# A nanobody against an archaeal TrmB domain

The nanobody covered one face of a helix, rich in arginine, and the neighboring strands and loop of its target, the TrmB N-terminal domain-containing transcription regulator from a Candidatus Pacearchaeota archaeon. All structures and shifts in binding described here came from computation, not experiment.

Target sequence: MAIKMEVVNQMEDEKVFEIVKSSGNTGRTITEIVSMSRLPRSVVRILLARLEGAEKVGFRKIGMAKIYSAEVQ

Starting nanobody: QVQLQESGGGLVQAGGSLRLSCAVSGSISRIDFTDWYRQAPGKQRELVASLTDEGYTVYADSVKGRFTITRDNAKNTVYLQMNSLKPEDTAVYYCHAEVLLAGGSGEFAEYWGQGTQVTVSS

Residues are numbered sequentially along each chain, without an antibody scheme. Each mutant was built on and compared with the current lead, initially the starting nanobody.

## D32S+Y56F

The binder's D32, in CDR1, had no steady target contact, while Y56, in CDR2, lay against target I3, M5 and I46. With both replaced, the modelled interaction became much stronger, and this mutant took the lead.

S32 grazed target R41, and F56 kept I46. Elsewhere, binder D35 gained a salt bridge to target K66, and binder S50 a hydrogen bond to target R45. Phenylalanine may have suited the nonpolar I46, but neither mutation was tested alone.

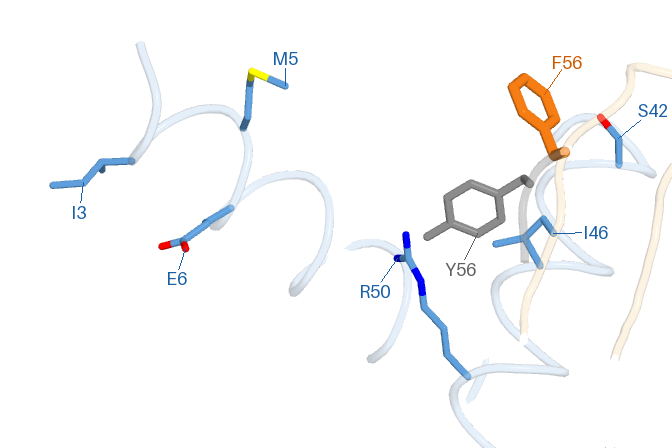
Y56F near target S42, I46 and R50, with the old side chain gray, the new one orange and target residues blue. Here and below, any dashes link polar atoms that lie close in one sampled model; some don't hold up in repeat predictions, and the text doesn't count them.

## H96Y

In CDR3, H96 rested against target K66. Tyrosine there left the modelled interaction far weaker.

Y96 still reached K66, but binder T52 lost target S42, and the binder's framework R45 lost target F59. The longer ring probably disturbed the fit across the interface.

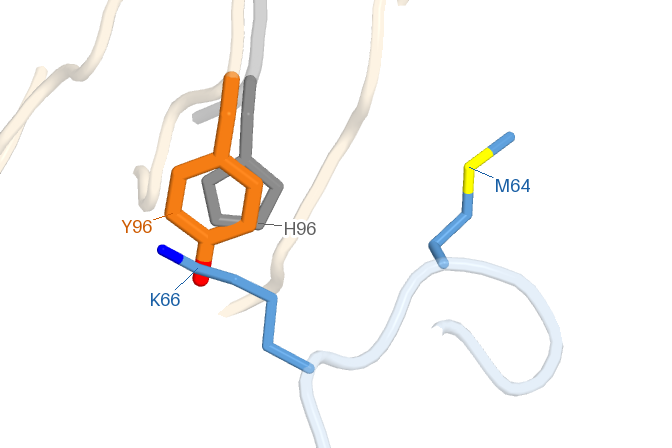
H96Y beside target M64 and K66.

## E98Y

The CDR3 residue E98 leaned on target R41 and formed a salt bridge with it. The modelled interaction weakened sharply with tyrosine in its place.

The mutant could not be positioned reliably on the target. Losing the negative partner for R41 was a likely cause, perhaps compounded by the ring's bulk.

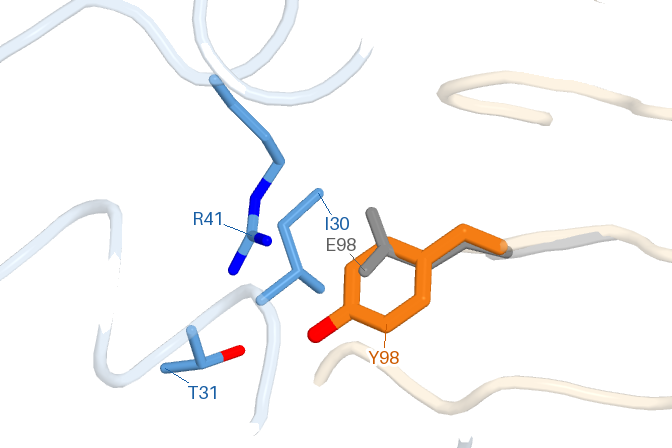
E98Y, laid onto the earlier design's pose, near target I30, T31 and R41.

## F33Y

F33, in CDR1, touched target I30 and R45. Adding a hydroxyl strengthened the modelled interaction, and Y33 was carried forward.

The tyrosine stayed against R45 but left I30. No new hydrogen bond appeared, so the contacts did not explain the gain.

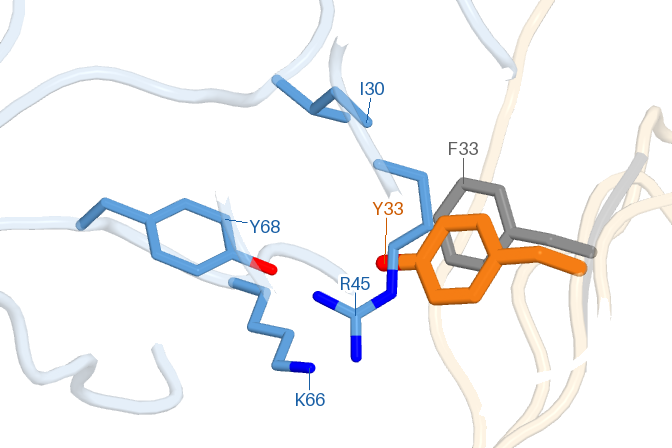
F33Y among target I30, R45, K66 and Y68.

## F56D

The binder's F56 ring sat on target I46. Exchanging it for aspartate made the modelled interaction much weaker.

No dependable binding geometry emerged. Although the target helix was basic, this spot was hydrophobic, and a short carboxylate was probably a poor cover for isoleucine.

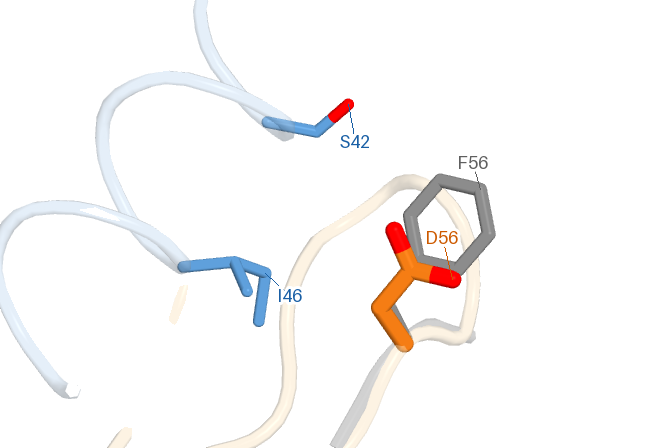
F56D, overlaid on the earlier design's pose, beside target S42 and I46.

## D35G

D35, in CDR1, formed salt bridges with target R45 and K66. Removing its side chain cost the modelled interaction much of its strength.

Glycine held no steady contact, and the nanobody shifted. Binder E98 picked up target R45, but binder S50 and T52 lost it. The aspartate had apparently anchored the pose by tying the helix's arginine to the strand's lysine.

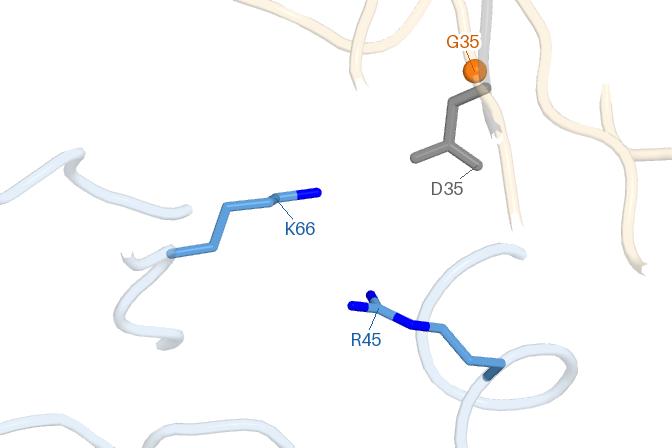
D35G facing target R45 and K66.

## Y111E

Y111, in CDR3, lay against M64 in the target's loop. The glutamate mutant had a far weaker modelled interaction.

E111 only brushed M64. Binder E98 and E110 gained salt bridges to target R45, while D35, S50 and T52 lost contacts with it. Methionine probably favored the aromatic neighbor, and the new charge pairs did not compensate.

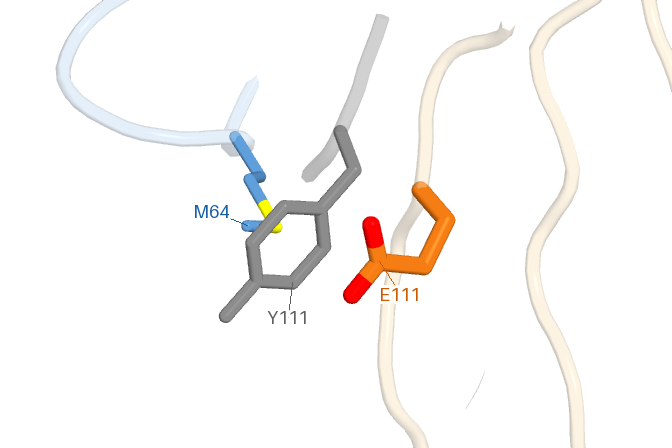
Y111E next to target M64.

## V58F

In CDR2, V58 contacted target I46 and A49. The modelled interaction grew stronger with phenylalanine, giving a new lead.

F58 lay across target A49 and R50. Binder T52 and D53 now hydrogen-bonded to target S42 in place of E54, and F56 also reached that serine. The larger ring probably covered more of the helix and settled CDR2 against it.

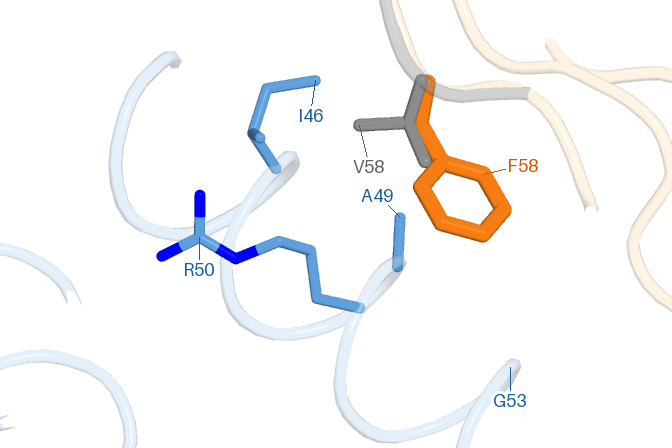
V58F along target I46, A49, R50 and G53.

## Y33D+F58V

The binder's Y33 rested on target R45, and its F58 on A49 and R50. Replacing both rings greatly weakened the modelled interaction.

The complex could no longer be predicted with confidence. Because the previous lead had docked with V58 and differed from this mutant only at position 33, the aspartate was the likelier cause, perhaps because it offered arginine no flat surface.

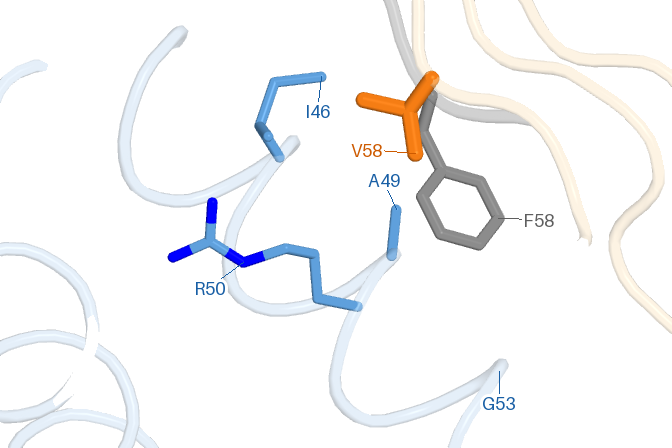
F58V, placed on the earlier design's pose, near target I46, A49, R50 and G53.

## S50A

S50, in CDR2, hydrogen-bonded to target R45. Trimming it to alanine brought a steep drop in the strength of the modelled interaction.

The nanobody's placement became uncertain. Only a hydroxyl had been removed, suggesting that this hydrogen bond helped hold the arginine in position.

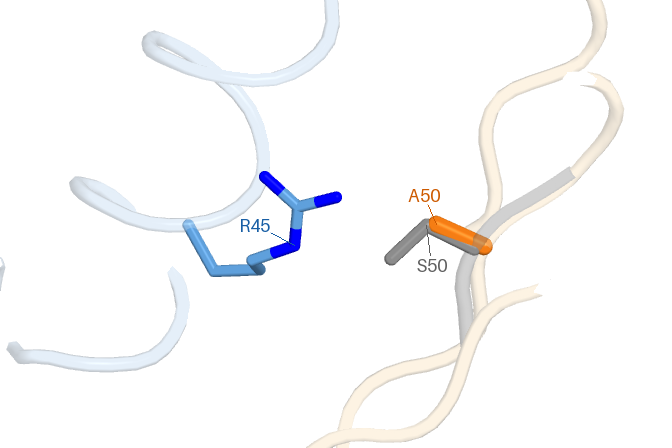
S50A, superimposed on the earlier design's pose, beside target R45.

## T52L+H96W

Binder T52 hydrogen-bonded to target S42 and also nestled against R45 and I46, while binder H96 touched target K66. With larger residues at both sites, the modelled interaction was much weaker.

No reliable pose was found. Leucine lacked the hydroxyl, and tryptophan may have crowded K66, but their effects could not be separated.

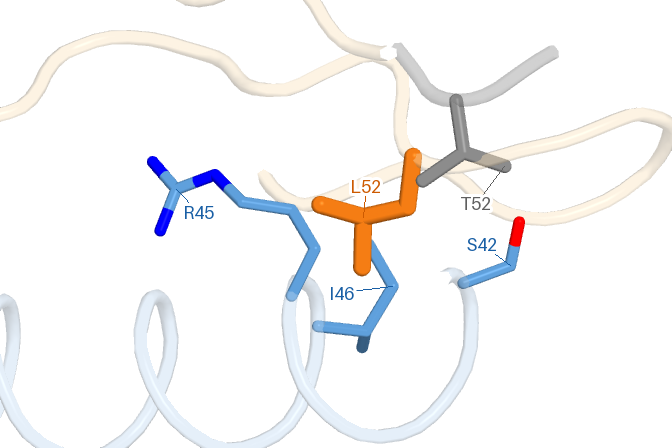
T52L, laid onto the earlier design's pose, among target S42, R45 and I46.

## Y33F

This mutation returned binder Y33, still against target R45, to phenylalanine. The modelled interaction was essentially unchanged, and the current lead kept its tyrosine.

F33 touched target I30 as well as R45, and binder F56 reached target K4, while binder E110 lost its packing on target M64. With F58 present, the hydroxyl's earlier advantage was no longer evident, so the ring was probably the main requirement.

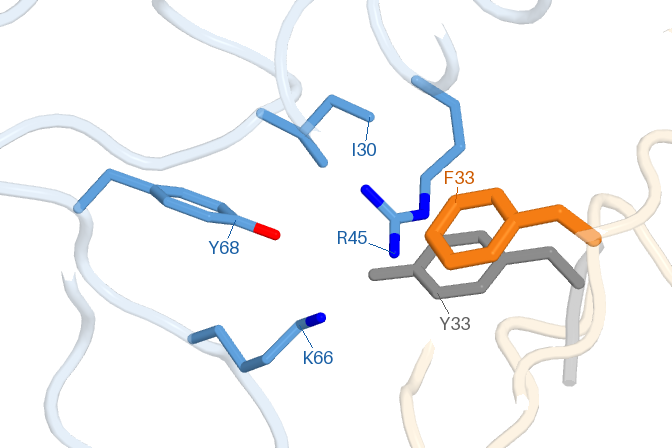
Y33F among target I30, R45, K66 and Y68.

## H96A

Binder H96, lying against target K66, was cut back to alanine. A much weaker modelled interaction resulted.

A96 made no lasting contact. Binder E110 formed a salt bridge with K66 but lost its packing on target M64 and A65, and binder D53 lost its hydrogen bond to target S42. Since tyrosine had also fared badly, histidine's intermediate size or particular polarity seemed to suit this site.

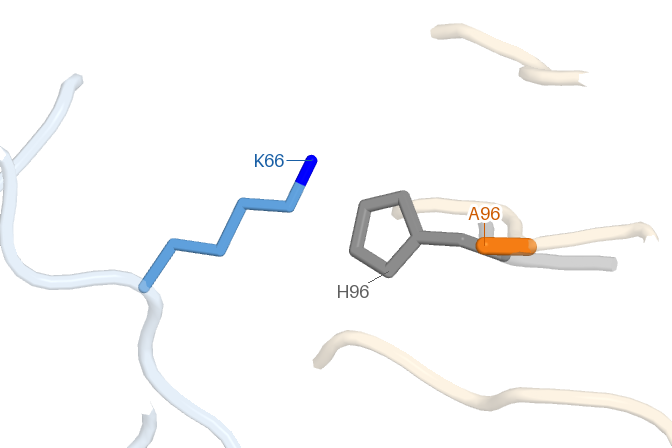
H96A opposite target K66.

## Y33D+F58Y

Binder Y33, on target R45, became aspartate, and binder F58, on target A49 and R50, gained a hydroxyl. The modelled interaction came out far weaker.

D33 formed a salt bridge with R45, and Y58 kept the phenylalanine's partners, but binder T52 and D53 lost their hydrogen bonds to target S42. The earlier D33 mutant made the aspartate suspect, although Y58 was never tested alone.

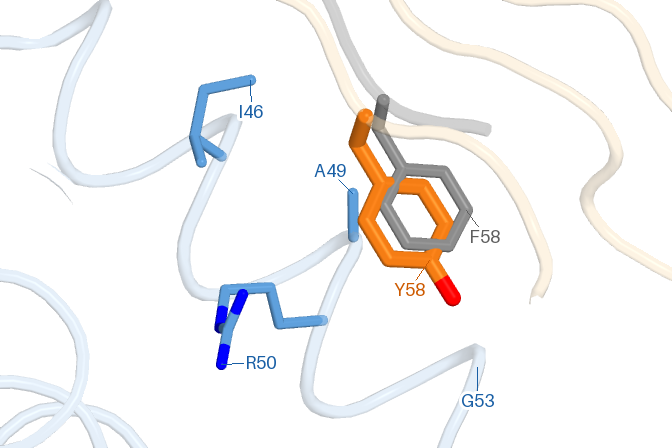
F58Y along target I46, A49, R50 and G53.

## F108L

F108, in CDR3, pressed against target R41. Leucine weakened the modelled interaction considerably.

The mutant had no trustworthy placement. Hydrophobicity alone seemed insufficient, possibly because an aromatic face can engage arginine's positive charge in a way leucine cannot.

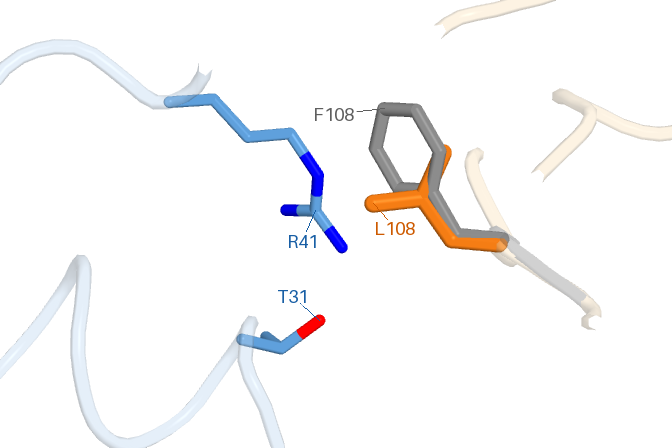
F108L, overlaid on the earlier design's pose, near target T31 and R41.

## S32T+E98G

Binder S32 skimmed target R41, and binder E98 formed a salt bridge with it. Together, these mutations left the modelled interaction much weaker.

How the mutant would sit remained unresolved. Loss of the carboxylate was a plausible cause, as with E98Y, but threonine may also have contributed.

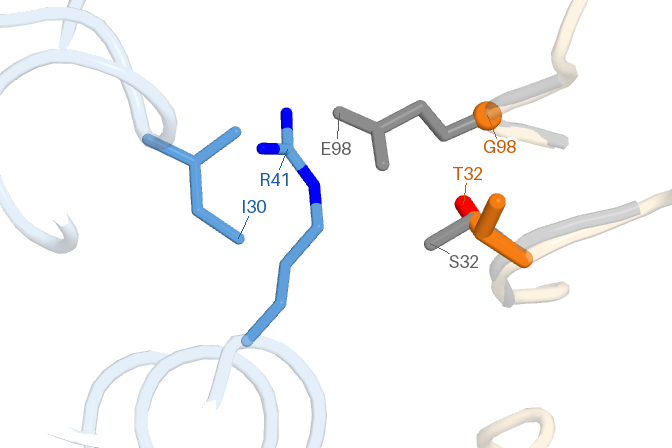
S32T+E98G, placed on the earlier design's pose, near target I30 and R41.

## T52N+F58V

Binder T52 hydrogen-bonded to target S42 and touched R45 and I46, while binder F58 covered target A49 and R50. The modelled interaction was far weaker after both were changed.

Again, no convincing complex emerged. V58 had been tolerated in an otherwise identical lead with T52, which implicated the asparagine. Though polar, it probably lacked the compact shape that let threonine both bond and pack.

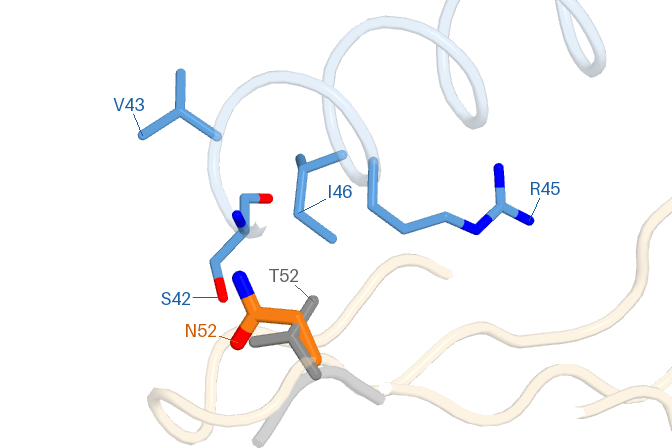
T52N, superimposed on the earlier design's pose, among target S42, V43, R45 and I46.

## The final design

The best design overall carried D32S+F33Y+Y56F+V58F. Its interface was confidently predicted, and its modelled interaction was much stronger than the starting nanobody's.

Final nanobody: QVQLQESGGGLVQAGGSLRLSCAVSGSISRISYTDWYRQAPGKQRELVASLTDEGFTFYADSVKGRFTITRDNAKNTVYLQMNSLKPEDTAVYYCHAEVLLAGGSGEFAEYWGQGTQVTVSS

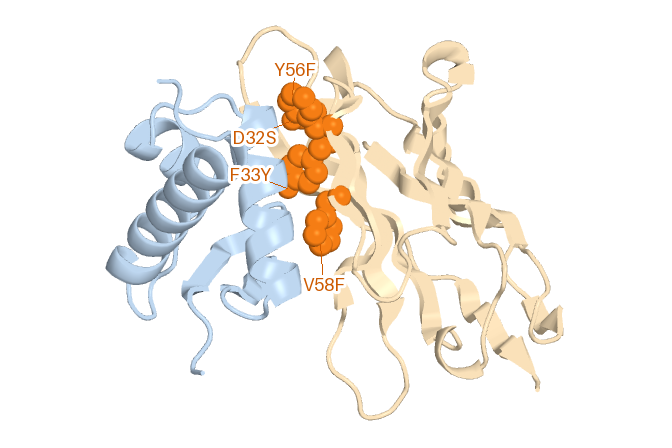
The final complex, with the target pale blue, the binder pale orange and the side chains that differ from the start as orange spheres.

## What this target wants

The predictions favored precisely placed partners for the target's basic residues. Target R45 was served by an aromatic ring at binder position 33, aspartate at 35 and serine at 50. Target K66 shared that aspartate and preferred histidine at 96 to a larger or smaller residue. Target R41 was best met by glutamate at 98 and phenylalanine at 108.

Along the helix, the models favored threonine at binder position 52 for target S42, with phenylalanines at 56 and 58 covering target I46, A49 and R50. Target M64 preferred tyrosine to glutamate at binder position 111. The framework's Y37, R45, L47 and W112 also contacted the target's helix and strands, but were never varied.

The predictions argued against trading interface rings for acids simply because the target surface was basic, and against removing the polar groups already paired with its arginines. New salt bridges appeared in several mutants with much weaker modelled interactions, so each is best judged alongside the contacts it displaces.